The site on this target, a DUF2958 domain-containing protein from Bacteroides uniformis, posed a problem of mixed chemistry. Aliphatic and aromatic side chains, which favor being covered, lay beside acidic ones, which are costly to bury without a partner. The binder was a nanobody, numbered here sequentially along its chain. All structures and binding effects described were computed, and none was measured.

Target sequence: MCRLMTTQLAEALEGYPLYSQDGKGKEAVCRAVFALGPVRWFILEGNREDDDVILFGIVVGLMEDEYGYISLNELSDVELDLSAQGIGKLQVRQQ

Starting nanobody: QVQLVESGGGLVQAGGSLRLSCAVSGRTISKYAVGWFRQAPGKEREFVATIIVSYGLTLYADSVKGRFTISRDTAKNMVFLQMNSLKIEDTALYYCAVKDNAGGFGLRDPEEYDYWGQGTQVTVSS

Predicted complex (target, then binder):
């Protein structure tokens, strides 16, 4: 189980399985937000699937805003390497 | 039409280094993810590393962390894989691939990559 899988996240996803907010558009309820630098993952829905959690949400702060499915395990391992700037490697945090 | 061409493979002794290059034509890589995968004979294609090009976010397979470094040169429309401390187990055909949905899941998942190169062989000897 990865570092981003907390009881807080599990509770936020209760009642919001994948597809549960289909058709809501702008009225979909954001259940969690993850961030790394200016990039934000706004999470709408999620299912536990074996040893991972598959989320659905929108990614903002890359070149284009995109809806998509997100692996929590992958998200927890994504890095921004600022070692050349003397800072080190940054990882995604829940906000 | 998108084309990906890998280069830089070869024969190297264990403990040695190689640098692979992926040249992408037909689209600018800046808004995509570009990943490296490898396949040894008789095995399934395995994730190695990927970079979300726009912001330089990286993801590595556990087996290569600390030994391999993925990087990009957006001006040349290229992605690189620096492979250090090579092991016999790293022997494989290495492919680069482009994923259109850079923010979506499946960064480790070959089925989620839309365009593929033909591969470059890396052979590590003892």
């Amino acid at each position: 189980m990865c570092r981003l899988m907390t009881t807080q996240l599990a509770e936020a996803l209760e009642g919001y399985p994948l597809y549960s907010q289909d058709g809501k558009g702008k009225e979909a309820v954001c259940r969690a937000v993850f961030a790394l630098g200016p990039v934000r993952w706004f999470i709408l829905e999620g299912n536990r699937e074996d040893d991972d959690v598959i989320l659905f949400g929108i990614v903002v702060g890359l070149m284009e805003d995109e809806y998509g499915y997100i692996s929590l395990n992958e998200l927890s391992d994504v890095e921004l390497d600022l070692s050349a700037q003397g800072i080190g490697k940054l990882q995604v945090r829940q906000q | 039409q998108v084309q990906l061409v890998e280069s830089g493979g070869g024969l190297v002794q264990a403990g040695g280094s190689l640098r692979l290059s992926c040249a992408v034509s037909g689209r600018t890589i800046s808004k995509y993810a570009v990943g490296w995968f490898r396949q040894a004979p008789g095995k399934e294609r395995e994730f190695v590393a990927t970079i979300i090009v726009s912001y330089g976010l990286t993801l590595y397979a556990d087996s290569v962390k600390g030994r391999f470094t993925i990087s990009r040169d957006t001006a040349k429309n290229m992605v690189f894989l620096q492979m250090n401390s090579l092991k016999i187990e790293d022997t494989a055909l290495y492919y680069c691939a482009v994923k259109d949905n850079a923010g979506g899941f499946g960064l480790r998942d070959p089925e989620e990559y839309d365009y593929w190169g033909q591969g470059t062989q890396v052979t590590v000897s003892s």

In the starting model, the binder's CDR2 loop lay across a hydrophobic patch that included the target's Leu36, Val78 and Leu80, while CDR3 ran from the target's Tyr69 to its acidic Glu74 and Asp77. Each trial made one edit to the reference, the best design up to that point.

The predicted effect of changing leucine 59 to glycine, in CDR2, was a large reduction in binding. The leucine had rested against the target's Glu74, Asp77 and Val78, and without it no reliable pose emerged. Removing the side chain probably left that surface uncovered.

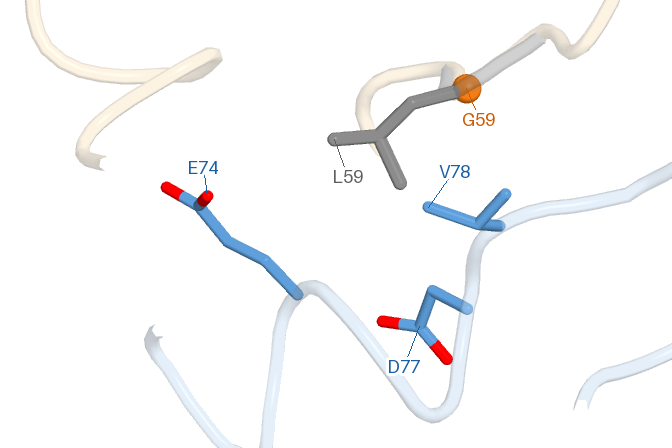
Leucine 59 to glycine, overlaid on the earlier pose, with the old side chain gray, the new residue orange and the target's Glu74, Asp77 and Val78 blue. Each close-up shows one of several predicted models, with close polar atoms joined by dashes; a bond that most other predictions lack is treated as absent in the text.

Given leucine 57 to serine, also in CDR2, the model expected greatly diminished binding. The leucine had covered the target's Leu36, Val78 and Leu80, whereas the variant could not be placed with confidence. A small hydroxyl side chain was presumably a poor match for so greasy a patch.

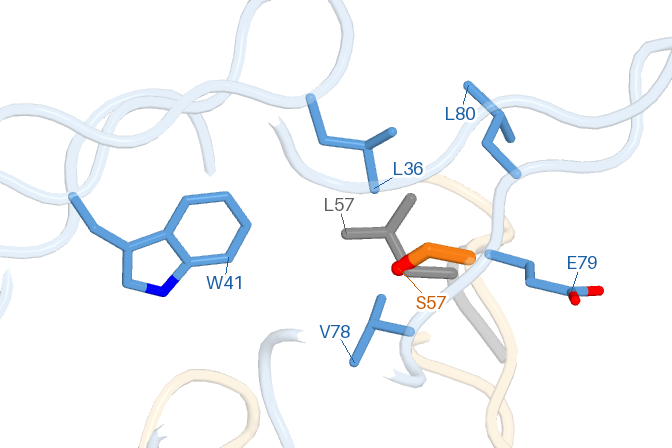
Leucine 57 to serine, with the target's Leu36, Trp41, Val78 and Leu80.

The isoleucine 52 to tryptophan variant showed essentially unchanged predicted binding. This CDR2 position kept its contact with the target's Leu62 and now reached Trp41 and Val78 too. Nearby, the binder gained hydrogen bonds to the target's backbone and rearranged its contacts with the target's Met63. The extra bulk seemed to fit without net benefit, so isoleucine stayed.

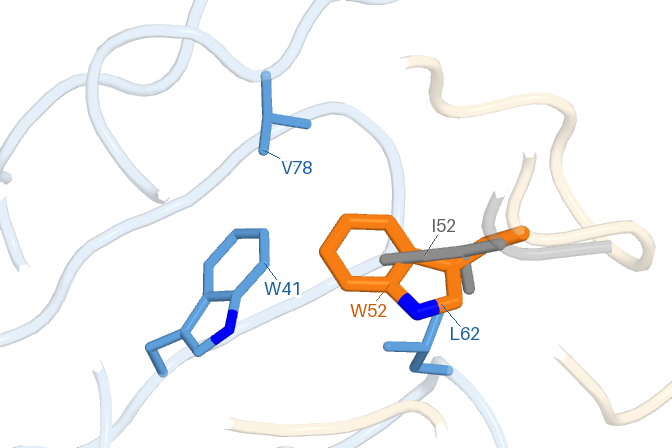
Isoleucine 52 to tryptophan, with the target's Trp41, Leu62 and Val78.

For asparagine 101 to aspartate, in CDR3, the prediction was no real change in binding. The asparagine had only grazed the target's Glu66, and the aspartate put a like charge near it. Any repulsion was perhaps softened by water at the interface's edge. The edit was not kept.

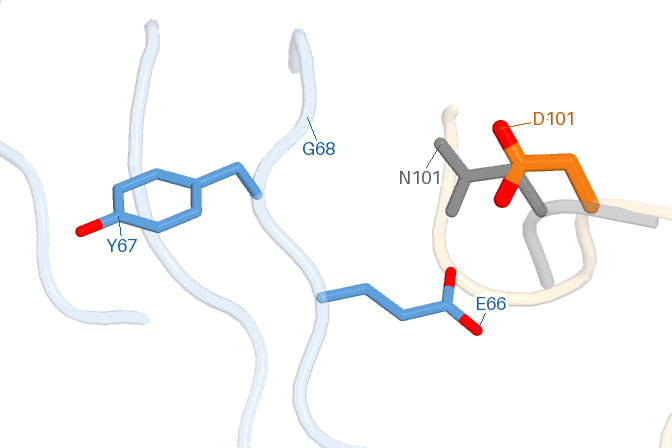
Asparagine 101 to aspartate, with the target's Glu66, Tyr67 and Gly68.

The glycine 104 to tyrosine variant appeared in the model to bind more strongly than the reference. Where this CDR3 glycine had just brushed the target's Tyr69, the new ring lay against the target's Val59, Gly68, Tyr69 and Ile70, and the residue hydrogen-bonded to the backbone of Val59 and Glu66. A ring with a polar tip apparently suited this unused surface. The variant became the reference.

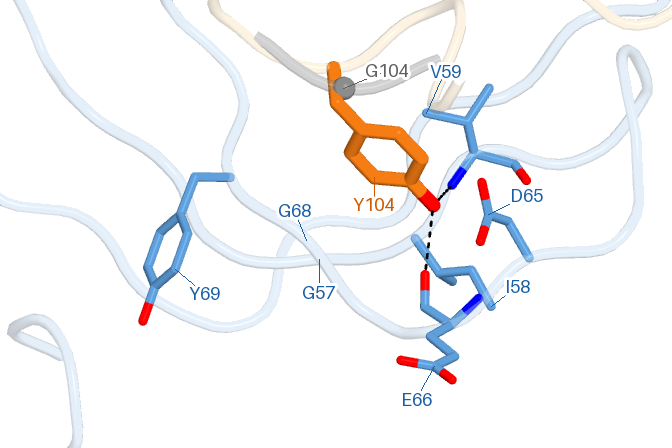
Glycine 104 to tyrosine, with the target's Val59, Glu66, Gly68 and Tyr69.

The computed effect of serine 54 to aspartate, in CDR2, was neutral. The serine had been in marginal contact with the target's Leu62, and the aspartate only skimmed Gly61 and Leu62. The position was probably exposed enough to tolerate a charge. Serine was retained.

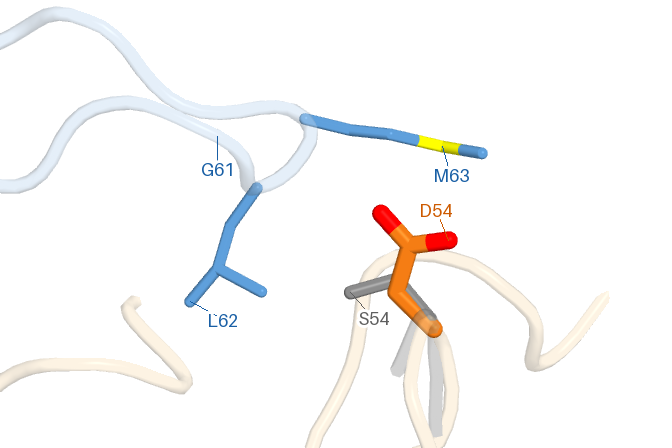
Serine 54 to aspartate, with the target's Gly61, Leu62 and Met63.

With glycine 106 changed to asparagine, in CDR3, the model expected far weaker binding. The backbone hydrogen bond to the target's Glu74 survived, but the amide found no partner. The binder's Tyr104 lost the target's Val59 and its Lys31 lost the target's Met63, although its Ser54 gained a hydrogen bond. An unpaired polar group may have been costly here, but the contacts did not fully explain the drop.

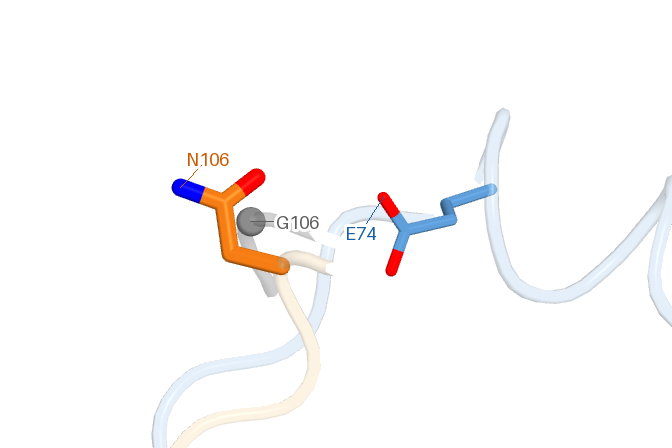
Glycine 106 to asparagine, with the target's Glu74.

The leucine 57 to lysine variant showed sharply reduced predicted binding. In the reference, the leucine touched the target's Leu36, Trp41, Val78 and Leu80; with lysine there was no dependable pose. Lysine had length that serine lacked, but it likely brought a charge into hydrophobic surroundings.

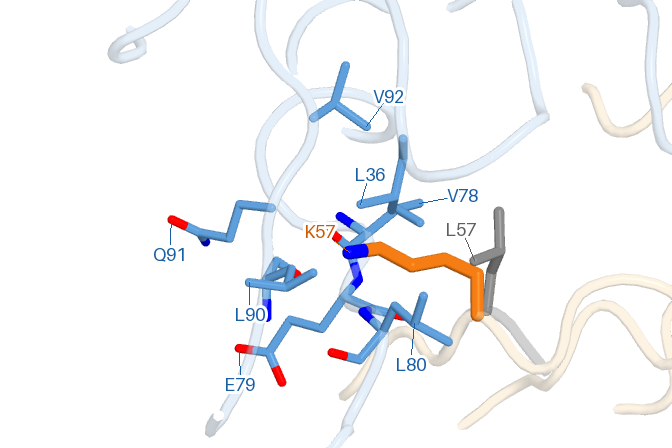
Leucine 57 to lysine, overlaid on the earlier pose, with the target's Leu36, Val78 and Leu80.

For tyrosine 104 to glutamine, the predicted call was reduced binding. Glutamine made only glancing contact with the target's Glu66 and Tyr69, giving up the tyrosine's packing and hydrogen bonds. A flexible polar chain seemed unable to stand in for the ring, and tyrosine stayed.

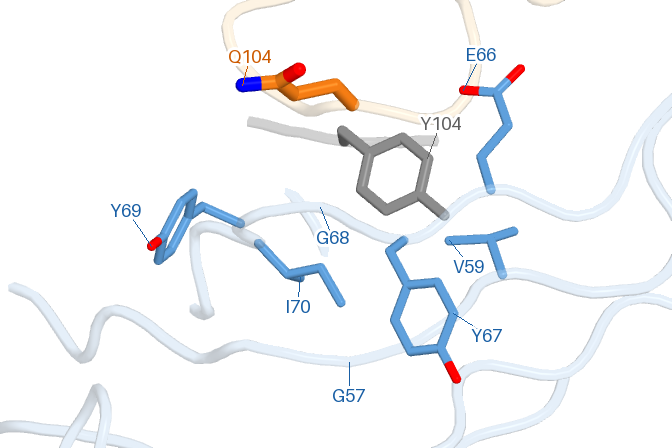
Tyrosine 104 to glutamine, with the target's Val59, Glu66, Gly68, Tyr69 and Ile70.

The arginine 108 to glutamate variant, in CDR3, was modelled as binding much less strongly than the reference. Its backbone still bonded to the target's Glu74, but the salt bridge to the target's Asp77 was gone and a negative charge now sat near Glu74. Trading attraction for repulsion was the likely cause.

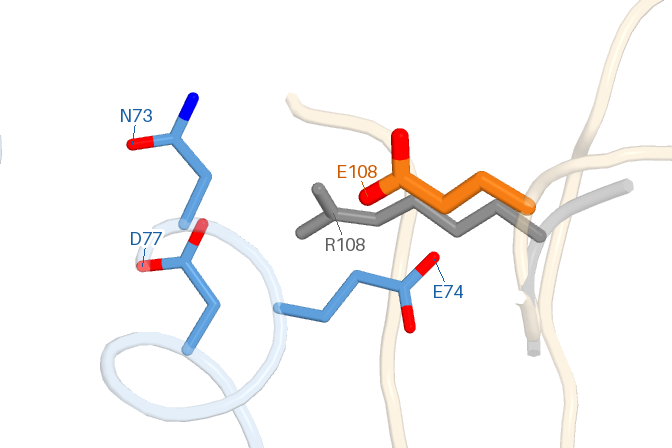
Arginine 108 to glutamate, with the target's Asn73, Glu74 and Asp77.

The effect of leucine 107 to proline, in CDR3, was a large fall in predicted binding. Proline has no backbone NH, so it could rest against the target's Glu74 but could not keep the leucine's hydrogen bond to it. The binder's Phe105 also lost its backbone pairing with the target's Tyr69, suggesting that the disturbance spread along the loop.

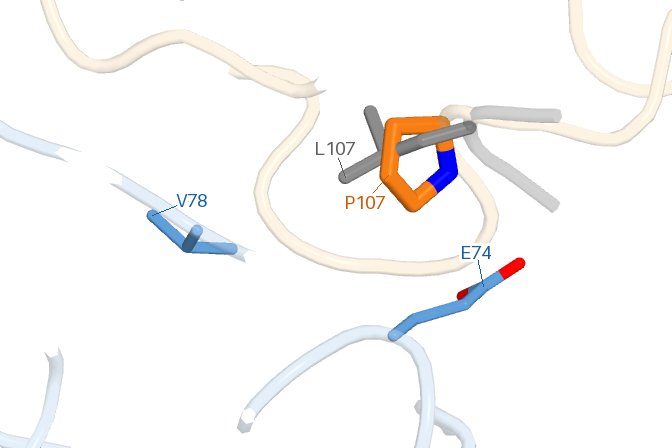
Leucine 107 to proline, with the target's Glu74 and Val78.

Given arginine 108 to tyrosine, the model expected diminished binding. Tyrosine preserved the contacts with the target's Glu74 and replaced the salt bridge to Asp77 with a neutral hydrogen bond. The penalty was milder than glutamate's, consistent with a preference for positive over neutral, and neutral over negative.

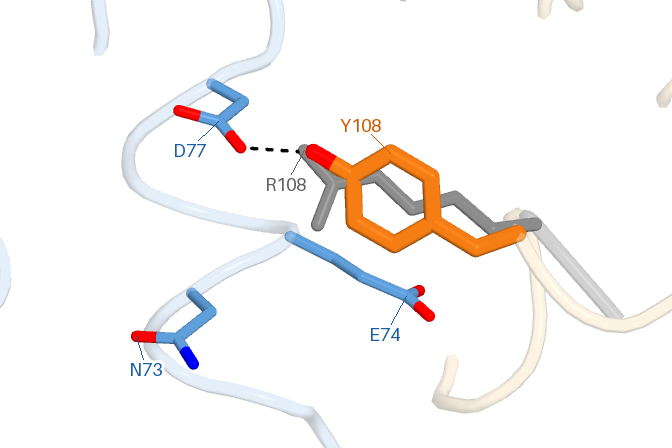
Arginine 108 to tyrosine, with the target's Asn73, Glu74 and Asp77.

The glycine 56 to leucine variant, in CDR2, showed reduced binding in the model. Like glycine, leucine scarcely met the target's Glu79 and Leu80, and the binder's neighboring Tyr55 lost contact with the target's Pro38. The loop may have depended on backbone angles that glycine adopts most easily.

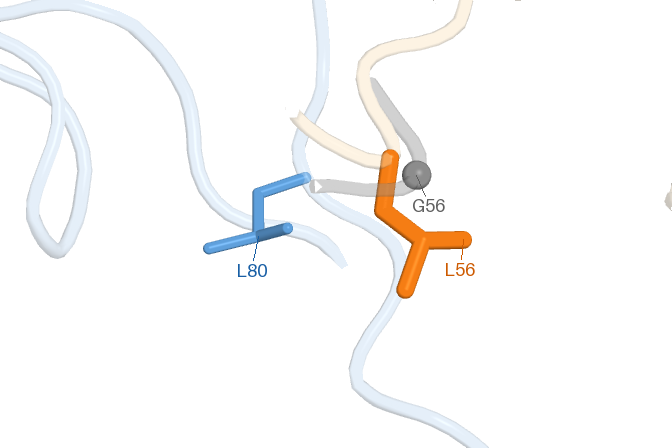
Glycine 56 to leucine, with the target's Leu80.

For serine 54 to phenylalanine, binding was predicted to stay about the same. The ring settled against the target's Gly61, Leu62 and Met63, where serine had hardly made contact. Together with the aspartate result, this suggested a permissive position where added contact counted for little. Serine again stayed.

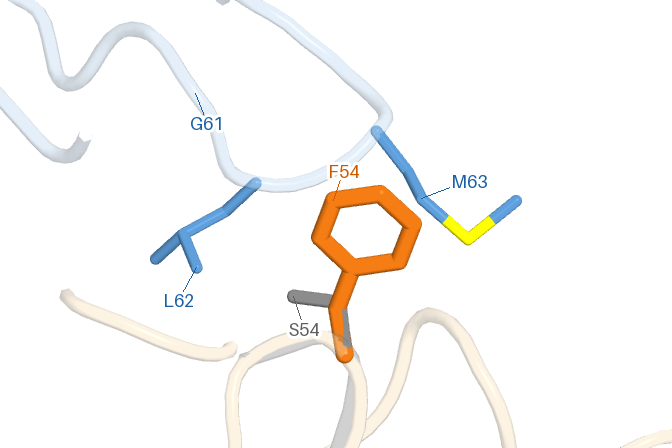
Serine 54 to phenylalanine, with the target's Gly61, Leu62 and Met63.

The leucine 59 to phenylalanine variant seemed, by prediction, to bind far less strongly than the reference. No trustworthy pose replaced the leucine's fit against the target's Glu74, Asp77 and Val78. Since both glycine and a larger ring fared badly, size and shape probably mattered as well as hydrophobicity.

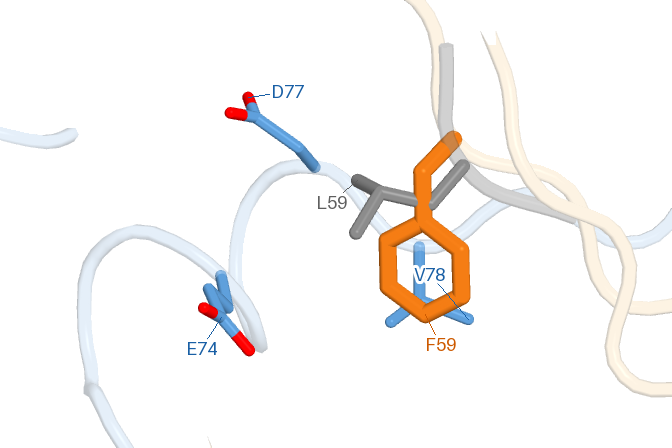
Leucine 59 to phenylalanine, with the target's Glu74, Asp77 and Val78.

The predicted effect of glycine 106 to leucine was an improvement in binding. Leucine kept the backbone bond to the target's Glu74 and added packing against the target's Tyr69. The binder's Phe105 traded its packing on the target's Tyr69 and Ser71 for contact with Trp41 and a backbone pairing with Ser71. Asparagine is similar in size, so the difference was plausibly leucine's nonpolar surface. This variant became the reference.

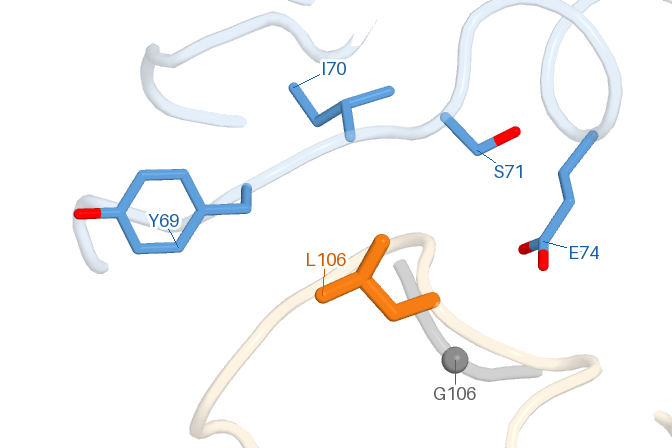
Glycine 106 to leucine, with the target's Tyr69, Ile70, Ser71 and Glu74.

With glycine 56 changed to arginine, the model expected weaker binding. Arginine merely brushed the target's Glu79, Leu80 and Leu82, forming no salt bridge, and the binder's Ser54 lost its hydrogen bond to the target's Leu62 backbone. As with leucine here, a side chain seemed to unsettle the loop for little return.

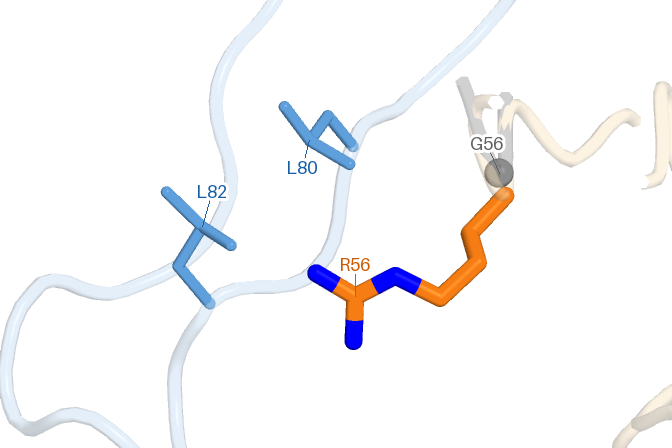
Glycine 56 to arginine, with the target's Leu80 and Leu82.

The leucine 57 to valine variant showed reduced predicted binding. In this reference, leucine contacted the target's Trp41 and Leu80; valine met Leu36, Val78 and Leu80 but missed Trp41. The binder's Ile52 and Ser54 also lost their hold on the target's Leu62. Staying hydrophobic probably limited the damage, but leucine's reach still appeared to matter.

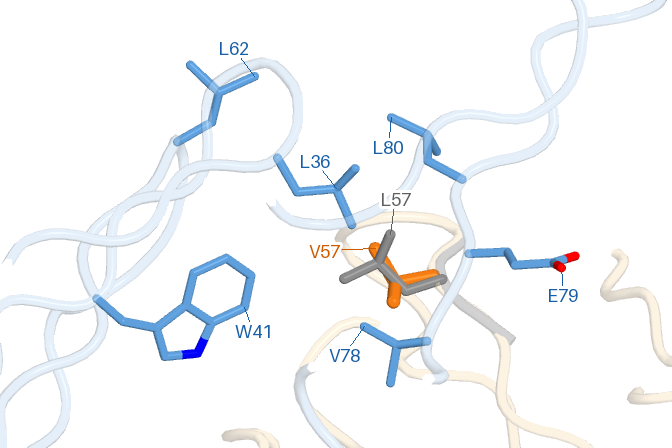
Leucine 57 to valine, with the target's Leu36, Trp41, Leu62, Val78 and Leu80.

The best design carried glycine 104 to tyrosine and glycine 106 to leucine. It was predicted to bind far better than the start, with a confidently modelled interface, although in that model Tyr104 retained only its packing on the target's Gly68.

Final nanobody: QVQLVESGGGLVQAGGSLRLSCAVSGRTISKYAVGWFRQAPGKEREFVATIIVSYGLTLYADSVKGRFTISRDTAKNMVFLQMNSLKIEDTALYYCAVKDNAGYFLLRDPEEYDYWGQGTQVTVSS

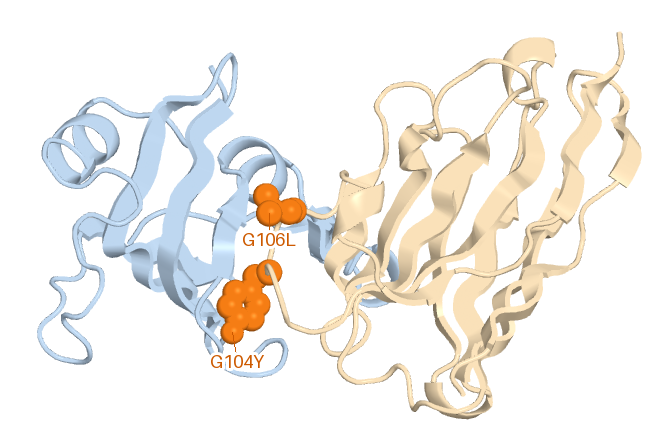
The final complex, with the target pale blue, the binder pale orange and the side chains that differ from the start as orange spheres.

The predictions favored closely fitted hydrophobic side chains on CDR2: leucine at 57 for the patch around the target's Trp41 and Leu80, leucine at 59 against its Glu74, Asp77 and Val78, and glycine left at 56. On CDR3 they favored tyrosine at 104 over the target's Gly68, leucine at 106 against its Tyr69, and arginine at 108 opposite its Asp77, with the backbone of 106 to 108 bonding to its Glu74. The binder's Tyr55, Thr58 and Phe105 also carried the modelled interface, through packing or backbone pairing, but were never varied. Binder positions 52, 54 and 101 tolerated the edits tried without gain. The predictions disfavored polar or shorter side chains at 57, a change of size at 59, added bulk at 56, polar amides at 104 and 106, proline at 107, and loss or reversal of the positive charge at 108.